Side-chain replacements in a nanobody against a thioredoxin-like protein

The target was a thioredoxin-like fold domain-containing protein from Desulfarculaceae.

Target sequence: MKDVRQIKVNGHQVGIRGLDRVLEELAPAYAPEREEELAAQLMERLRHENYIPDSARQAYAQALRDQLRRAVGLEPLSASSGGLSIQVACGGCAGGDQLLQAVYDALSRLGLSGEVERVSDALEIAALGLRGTPALVVNGEVKAVGSIPSAGQIDDWLGRAAEVKPSKH

Starting nanobody, numbered sequentially along the chain: QVQLQESGGGLVEAGGSLRLSCLGSGLTSSIYLMGWFRQAPGKEREFVASIRRVTGKTNYADSVKGRFTISRDNAKNTVYLQMSSLKPEDTAVYYCAGVDIRREAVWGQGTQVTVSS

Folding the sequences together gives this model.
Amino acid sequence: MKDVRQIKVNGHQVGIRGLDRVLEELAPAYAPEREEELAAQLMERLRHENYIPDSARQAYAQALRDQLRRAVGLEPLSASSGGLSIQVACGGCAGGDQLLQAVYDALSRLGLSGEVERVSDALEIAALGLRGTPALVVNGEVKAVGSIPSAGQIDDWLGRAAEVKPSKH
Amino acid sequence: QVQLQESGGGLVEAGGSLRLSCLGSGLTSSIYLMGWFRQAPGKEREFVASIRRVTGKTNYADSVKGRFTISRDNAKNTVYLQMSSLKPEDTAVYYCAGVDIRREAVWGQGTQVTVSS
């Protein structure tokens, strides 16, 4: 069952059979002008192996488009002006688990939702400009490096990030 | 399945230049992030530079910023590291690395760079 990957659709964990396989086939052709086409191909090919209810079709389409973007190293669209994109970086230490739990606790306290990703690969951690771990990155901005911040600090950062509106410039 | 092969290492005088290449084979177009690490004798492996496939965004270690340039030739499935103003402390084995869509790392075998004073 390694062909099933759990993703979030409308806030719920859903198992998708064949996701990585189809992404491997489509991602090489990715260009920004082809994103919508490739996301549609992703949905169509996965419908052959997965039950996607008509009532949830748009939610699955958004989640799968975000998975295509993730596969090519882009931020999910759901992390734009209305969403939170949170990365917890740790190369395999208990500090990463503790920070991840602290982030989930903060989201619950604040009544916020967001996409939370654990980053453990050494090249990805370095490419984010991180000089140490554990680290917390919120909407692409480094908030903490080398130690686990306090619950109050996390609340402040996530609360402020959730209030940010897109620039009109 | 994805394989990375470094080349271009060698001996160079301080102040000189050298260009490393990392040739990918297999599904290298699905590798969204590529970069270079280096390891000097008796030291831990350290990050040098990275480049993202789609955006082209780069990042550099402070120790090489302004002297090294990473670039990618998509047609050749190749990533380059142009090294200039080389110093003896740049002496190391240089490793090419990539991250695929499953967030799994791929490493090359390394190429030796030696900078003489």

All structures and changes in binding came from computation, not measurement.

1. Tyrosine in place of Ser30, in the binder's CDR1, was examined, and it enhanced predicted binding. Serine had only grazed target Ala71, whereas the ring lay against target Ala27, Pro28 and Val72. Covering this nonpolar patch apparently outweighed the contacts that binder Ser29 and Arg53 lost there. This design became the current lead.

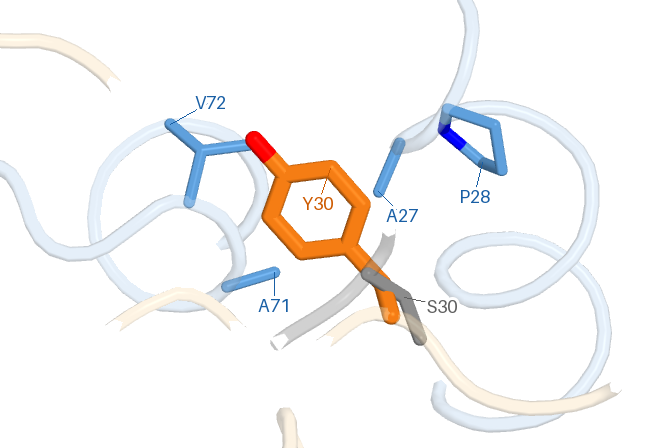
Tyrosine (orange) in place of Ser30 (gray), with target Ala27, Pro28, Ala71 and Val72 (blue). The close-ups each come from a single predicted structure, whose polar contacts are dashed; the discussion ignores those that don't recur across predictions.

2. Once methionine stood in place of Ile101 in CDR3, predicted affinity was higher. Both side chains rested on target Asp20, Leu23, Glu24 and Ala71, but Met101 added a backbone hydrogen bond to target Arg70. The flexible, unbranched chain may have let the loop settle better, although binder Arg102 lost a salt bridge to target Asp20. The replacement was kept.

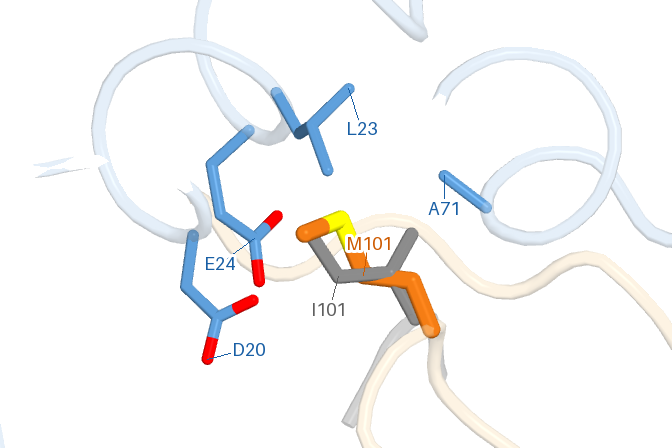
Methionine in place of Ile101, with target Asp20, Leu23, Glu24 and Ala71.

3. Modelled binding with methionine in place of Gly35, in CDR1, was impaired. Methionine pressed on target Leu123, which glycine had scarcely reached. However, binder Leu33 came away from target Leu123 and Glu124, and binder Phe37 from target Ala122, suggesting that the added bulk crowded useful neighbours. Gly35 stayed.

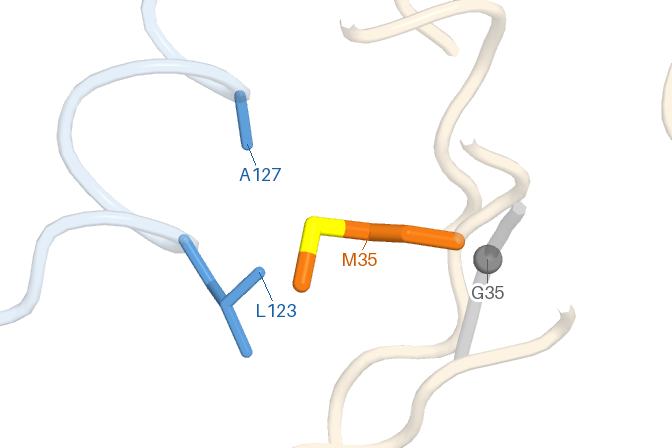
Methionine in place of Gly35, with target Leu123 and Ala127.

4. For the design with histidine in place of Tyr30 and tyrosine in place of both Val54 (CDR2) and Gly98 (CDR3), computed affinity declined sharply. His30 lost target Pro28 and a backbone hydrogen bond to target Glu24. Tyr54 hydrogen-bonded to the backbone of the target's own Tyr30 but gave up valine's contacts with target Val72 and Leu74, while Tyr98 found no lasting partner. Lost nonpolar packing was a plausible cause, though no single replacement could be blamed. None was kept.

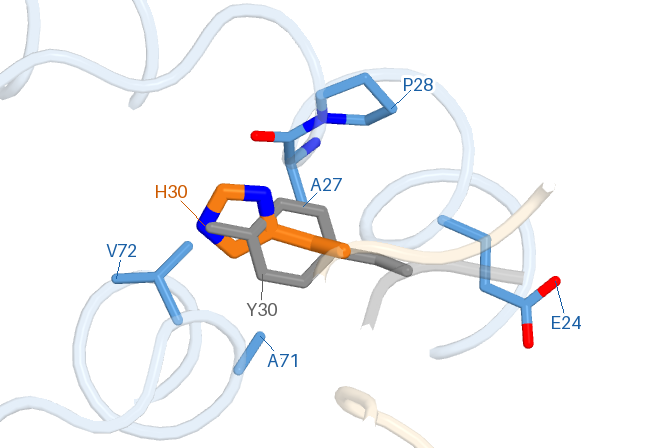
Histidine in place of Tyr30, with target Glu24, Ala27, Pro28 and Val72.

5. According to the prediction, a design with arginine in place of Tyr32 (CDR1), isoleucine in place of Ala97 and leucine in place of Arg102 (both CDR3) bound far worse than the current lead. Arg32 traded tyrosine's packing and hydrogen bond with target Glu124 for a salt bridge, and Ile97 gained contact with target Leu123. Leu102 could not keep the salt bridge to target Glu24, and binder Arg103 lost its hold on target Arg70. The effects could not be separated, and all three replacements were dropped.

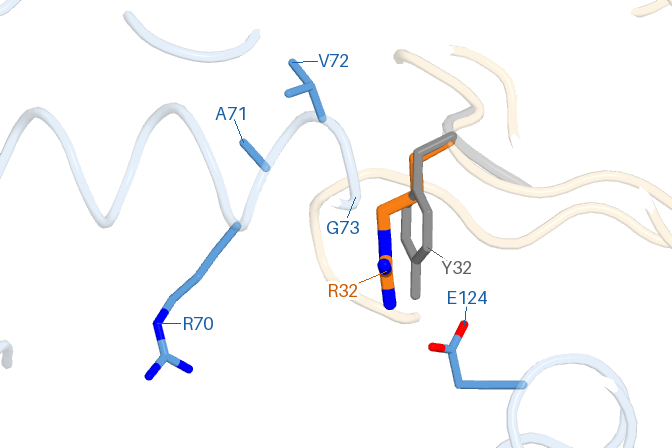
Arginine in place of Tyr32, with target Arg70, Val72, Gly73 and Glu124.

6. Tyrosine in place of Arg103, in CDR3, was expected to give much weaker binding than the current lead. Despite their like charges, arginine had lain against target Arg70 and hydrogen-bonded to its backbone, while also forming a salt bridge with target Glu117. Tyrosine kept only the packing, so the polar interactions probably mattered. Arg103 stayed.

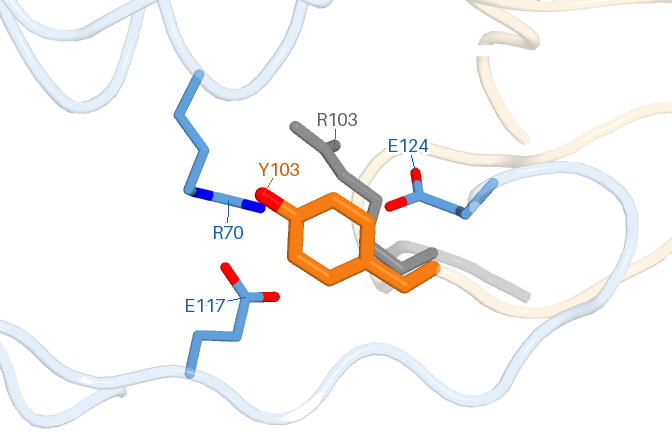
Tyrosine in place of Arg103, with target Arg70, Glu117 and Glu124.

7. Isoleucine in place of Val99, in CDR3, was examined, and predicted binding was essentially unaffected. The larger side chain kept target Asp121 and Leu123 and also reached Glu124. Binder Tyr30 and Asn59 each lost a hydrogen bond, perhaps cancelling that gain. The current lead stood.

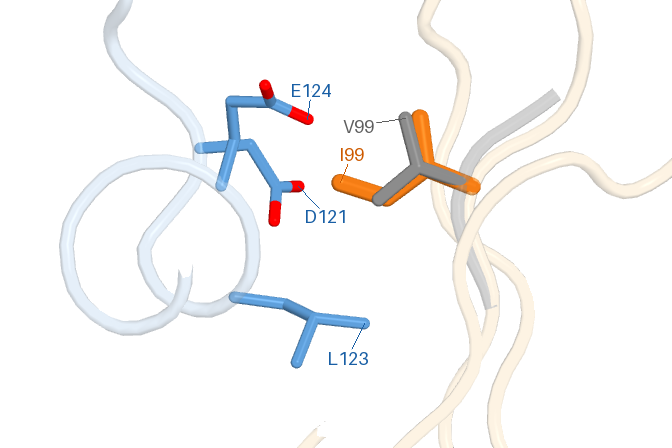
Isoleucine in place of Val99, with target Asp121, Leu123 and Glu124.

8. Once the sequence had arginine in place of Ser29 (CDR1), isoleucine in place of Thr55 (CDR2) and glutamate in place of Gly98, predicted affinity was far lower. None of these positions engaged the target much before or after, so the harm may have been indirect. Binder Arg52 ceded its salt bridge with target Glu124 to binder Arg103, and framework Phe47 left target Leu123. The design was discarded.

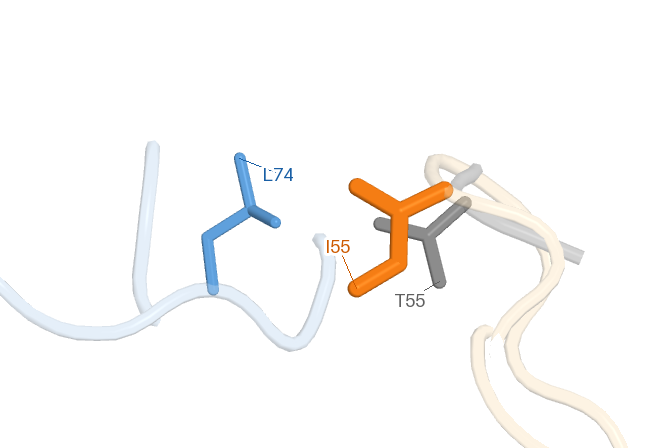
Isoleucine in place of Thr55, with target Leu74.

9. Modelled binding with arginine in place of Tyr30 was severely impaired. Arginine formed a salt bridge with target Glu24 but abandoned target Ala27, Pro28 and Val72. A charge pair seemed a poor substitute for shielding that nonpolar surface from water. Tyrosine stayed.

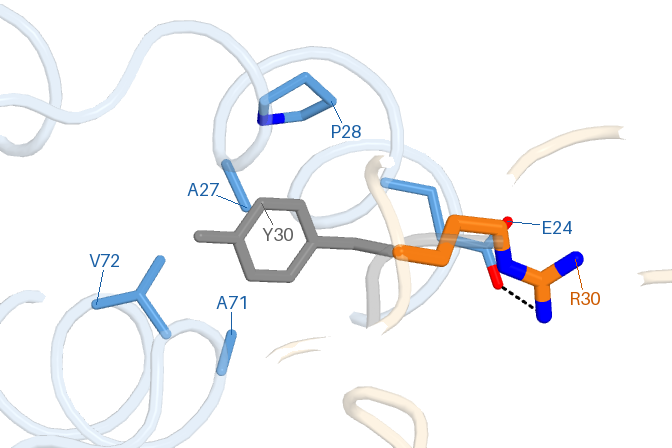
Arginine in place of Tyr30, with target Glu24, Ala27, Pro28 and Val72.

10. For the design with tyrosine in place of Val54, methionine in place of Asn59 (CDR2) and asparagine in place of Val99, computed affinity fell steeply. Tyr54 again lost target Leu74. Met59 exchanged hydrogen bonds to the target backbone at Ala126 and Ala127 for packing on Ala127 and Gly129, and Asn99 added a hydrogen bond to target Asp121. Both designs containing Tyr54 had fared badly, which cast suspicion on it without isolating its effect. Nothing was carried forward.

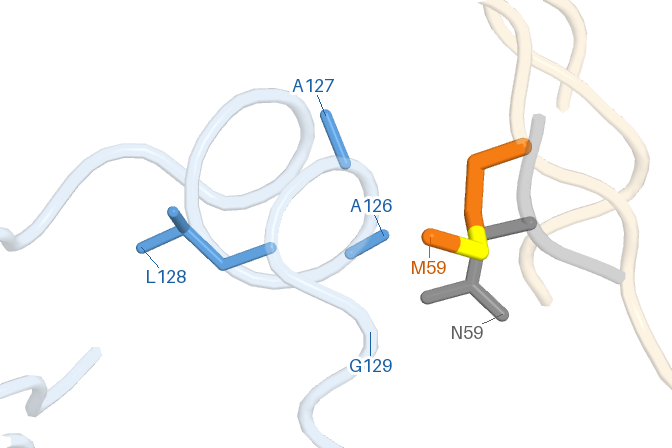
Methionine in place of Asn59, with target Ala126, Ala127, Leu128 and Gly129.

11. According to the prediction, the design with lysine in place of Tyr32 bound worse than the current lead. Lysine still lay on target Val72 and Gly73 but lacked tyrosine's packing and hydrogen bond with Glu124. That glutamate switched partners from binder Arg52 to Arg103, which let go of target Arg70. Tyr32 thus appeared to support a wider polar network, and it was retained.

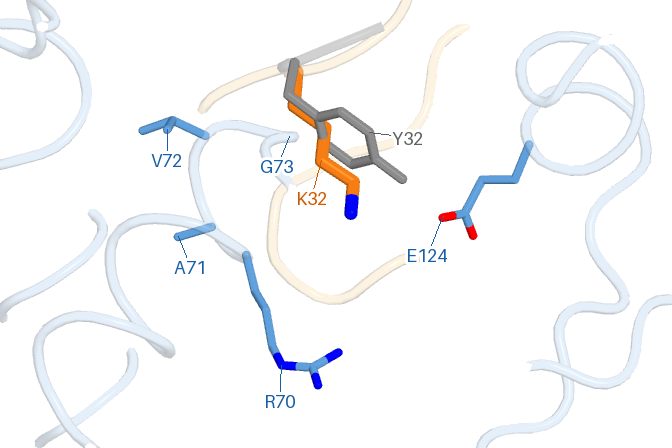
Lysine in place of Tyr32, with target Arg70, Val72, Gly73 and Glu124.

12. Valine in place of Asn59, leucine in place of Val99 and phenylalanine in place of Arg102 were together expected to give stronger binding than the current lead. Val59 rested on target Ala127 without asparagine's hydrogen bonds, and Leu99 kept target Asp121 while shifting from Leu123 to Glu124. Phe102 gave up the salt bridge to target Glu24 and lay on Met1 as well as Asp20. Nonpolar packing may have repaid the lost polar bonds, but the credit belonged to the set. All three entered the current lead.

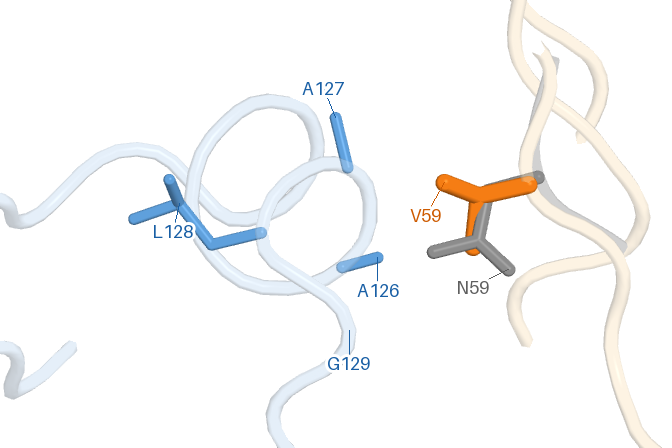
Valine in place of Asn59, with target Ala126, Ala127, Leu128 and Gly129.

13. Isoleucine in place of Tyr32 was examined, and it diminished predicted binding. Like lysine, it kept target Val72 and Gly73 but lost Glu124, whose salt bridge again passed from binder Arg52 to Arg103. The same pattern from two such different side chains suggested that tyrosine's value lay in engaging the glutamate. Tyr32 stayed.

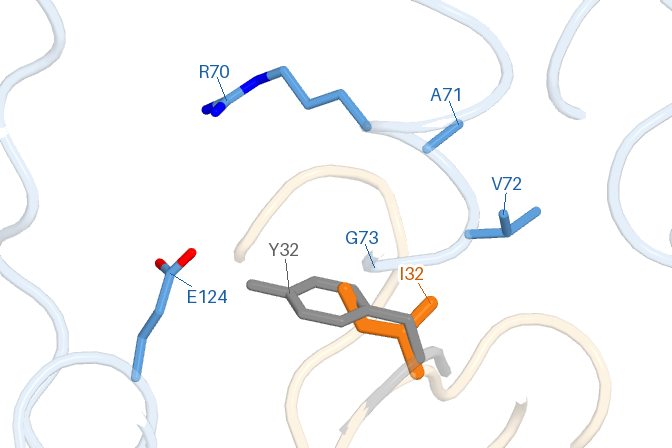
Isoleucine in place of Tyr32, with target Arg70, Val72, Gly73 and Glu124.

14. Once valine stood in place of Tyr30, predicted affinity was about unchanged. Valine no longer reached target Val72 but still covered Ala27 and Pro28, implying that nonpolar contact with those two mattered more than an aromatic ring. The current lead kept tyrosine.

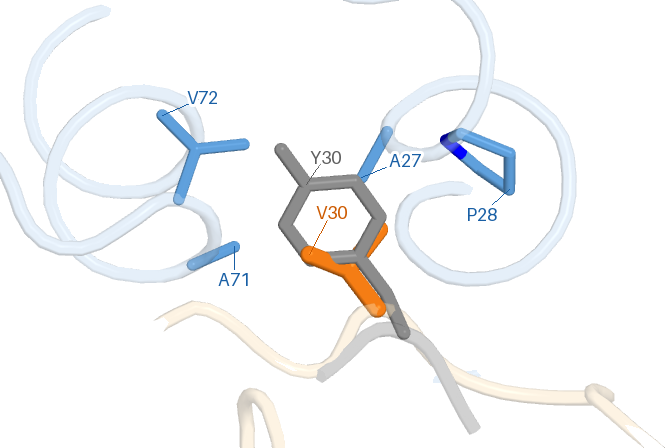
Valine in place of Tyr30, with target Ala27, Pro28, Ala71 and Val72.

15. Modelled binding with threonine in place of Leu99 was roughly preserved. Threonine lost contact with target Glu124 but hydrogen-bonded to Asp121, and binder Phe47 regained target Leu123. These changes appeared to balance, and leucine stayed.

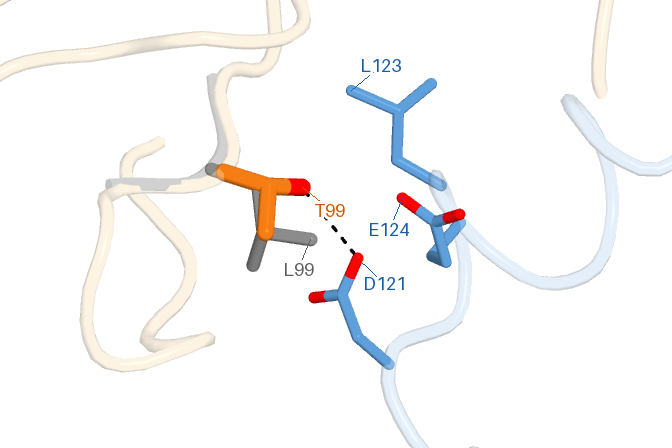
Threonine in place of Leu99, with target Asp121, Leu123 and Glu124.

The best design overall was design 12, which differed from the start by Tyr30, Val59, Leu99, Met101 and Phe102. It was predicted to bind far better than the starting nanobody, and its interface was modelled with confidence.

Final sequence: QVQLQESGGGLVEAGGSLRLSCLGSGLTSYIYLMGWFRQAPGKEREFVASIRRVTGKTVYADSVKGRFTISRDNAKNTVYLQMSSLKPEDTAVYYCAGLDMFREAVWGQGTQVTVSS

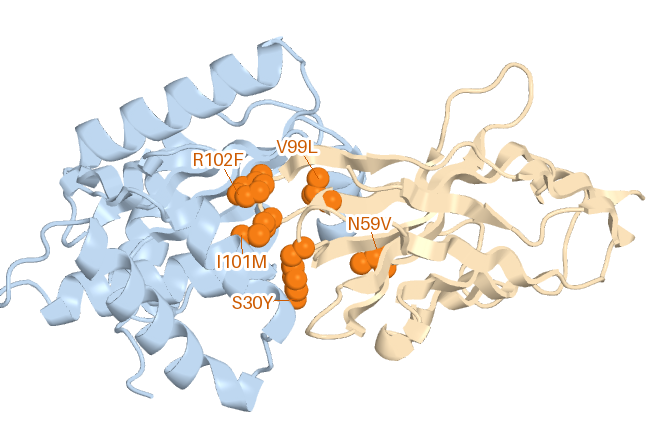
The final complex, with the target pale blue, the binder pale orange and the side chains that differ from the start as orange spheres.

The predictions favored tyrosine or valine at binder position 30 to cover target Ala27 and Pro28, and methionine at 101 against target Leu23, Glu24 and Ala71. They also favored keeping the polar anchors: binder Tyr32 and Arg52 on target Glu124, and binder Arg103 on the backbone of target Arg70. Nonpolar residues at binder positions 59, 99 and 102 helped as a group, although 99 also accepted threonine. In the best model, binder Leu33 and Phe37 covered target Leu123, and binder Val54 met target Tyr30, Val72 and Leu74.

On the binder, the predictions disfavored arginine at 30, lysine or isoleucine at 32, methionine's bulk at 35 and tyrosine at 103. Tyrosine at 54 and large residues at 98 were suspect, but appeared only in combinations. Overall, a new contact tended not to help when it displaced the nonpolar packing or the polar network already in place.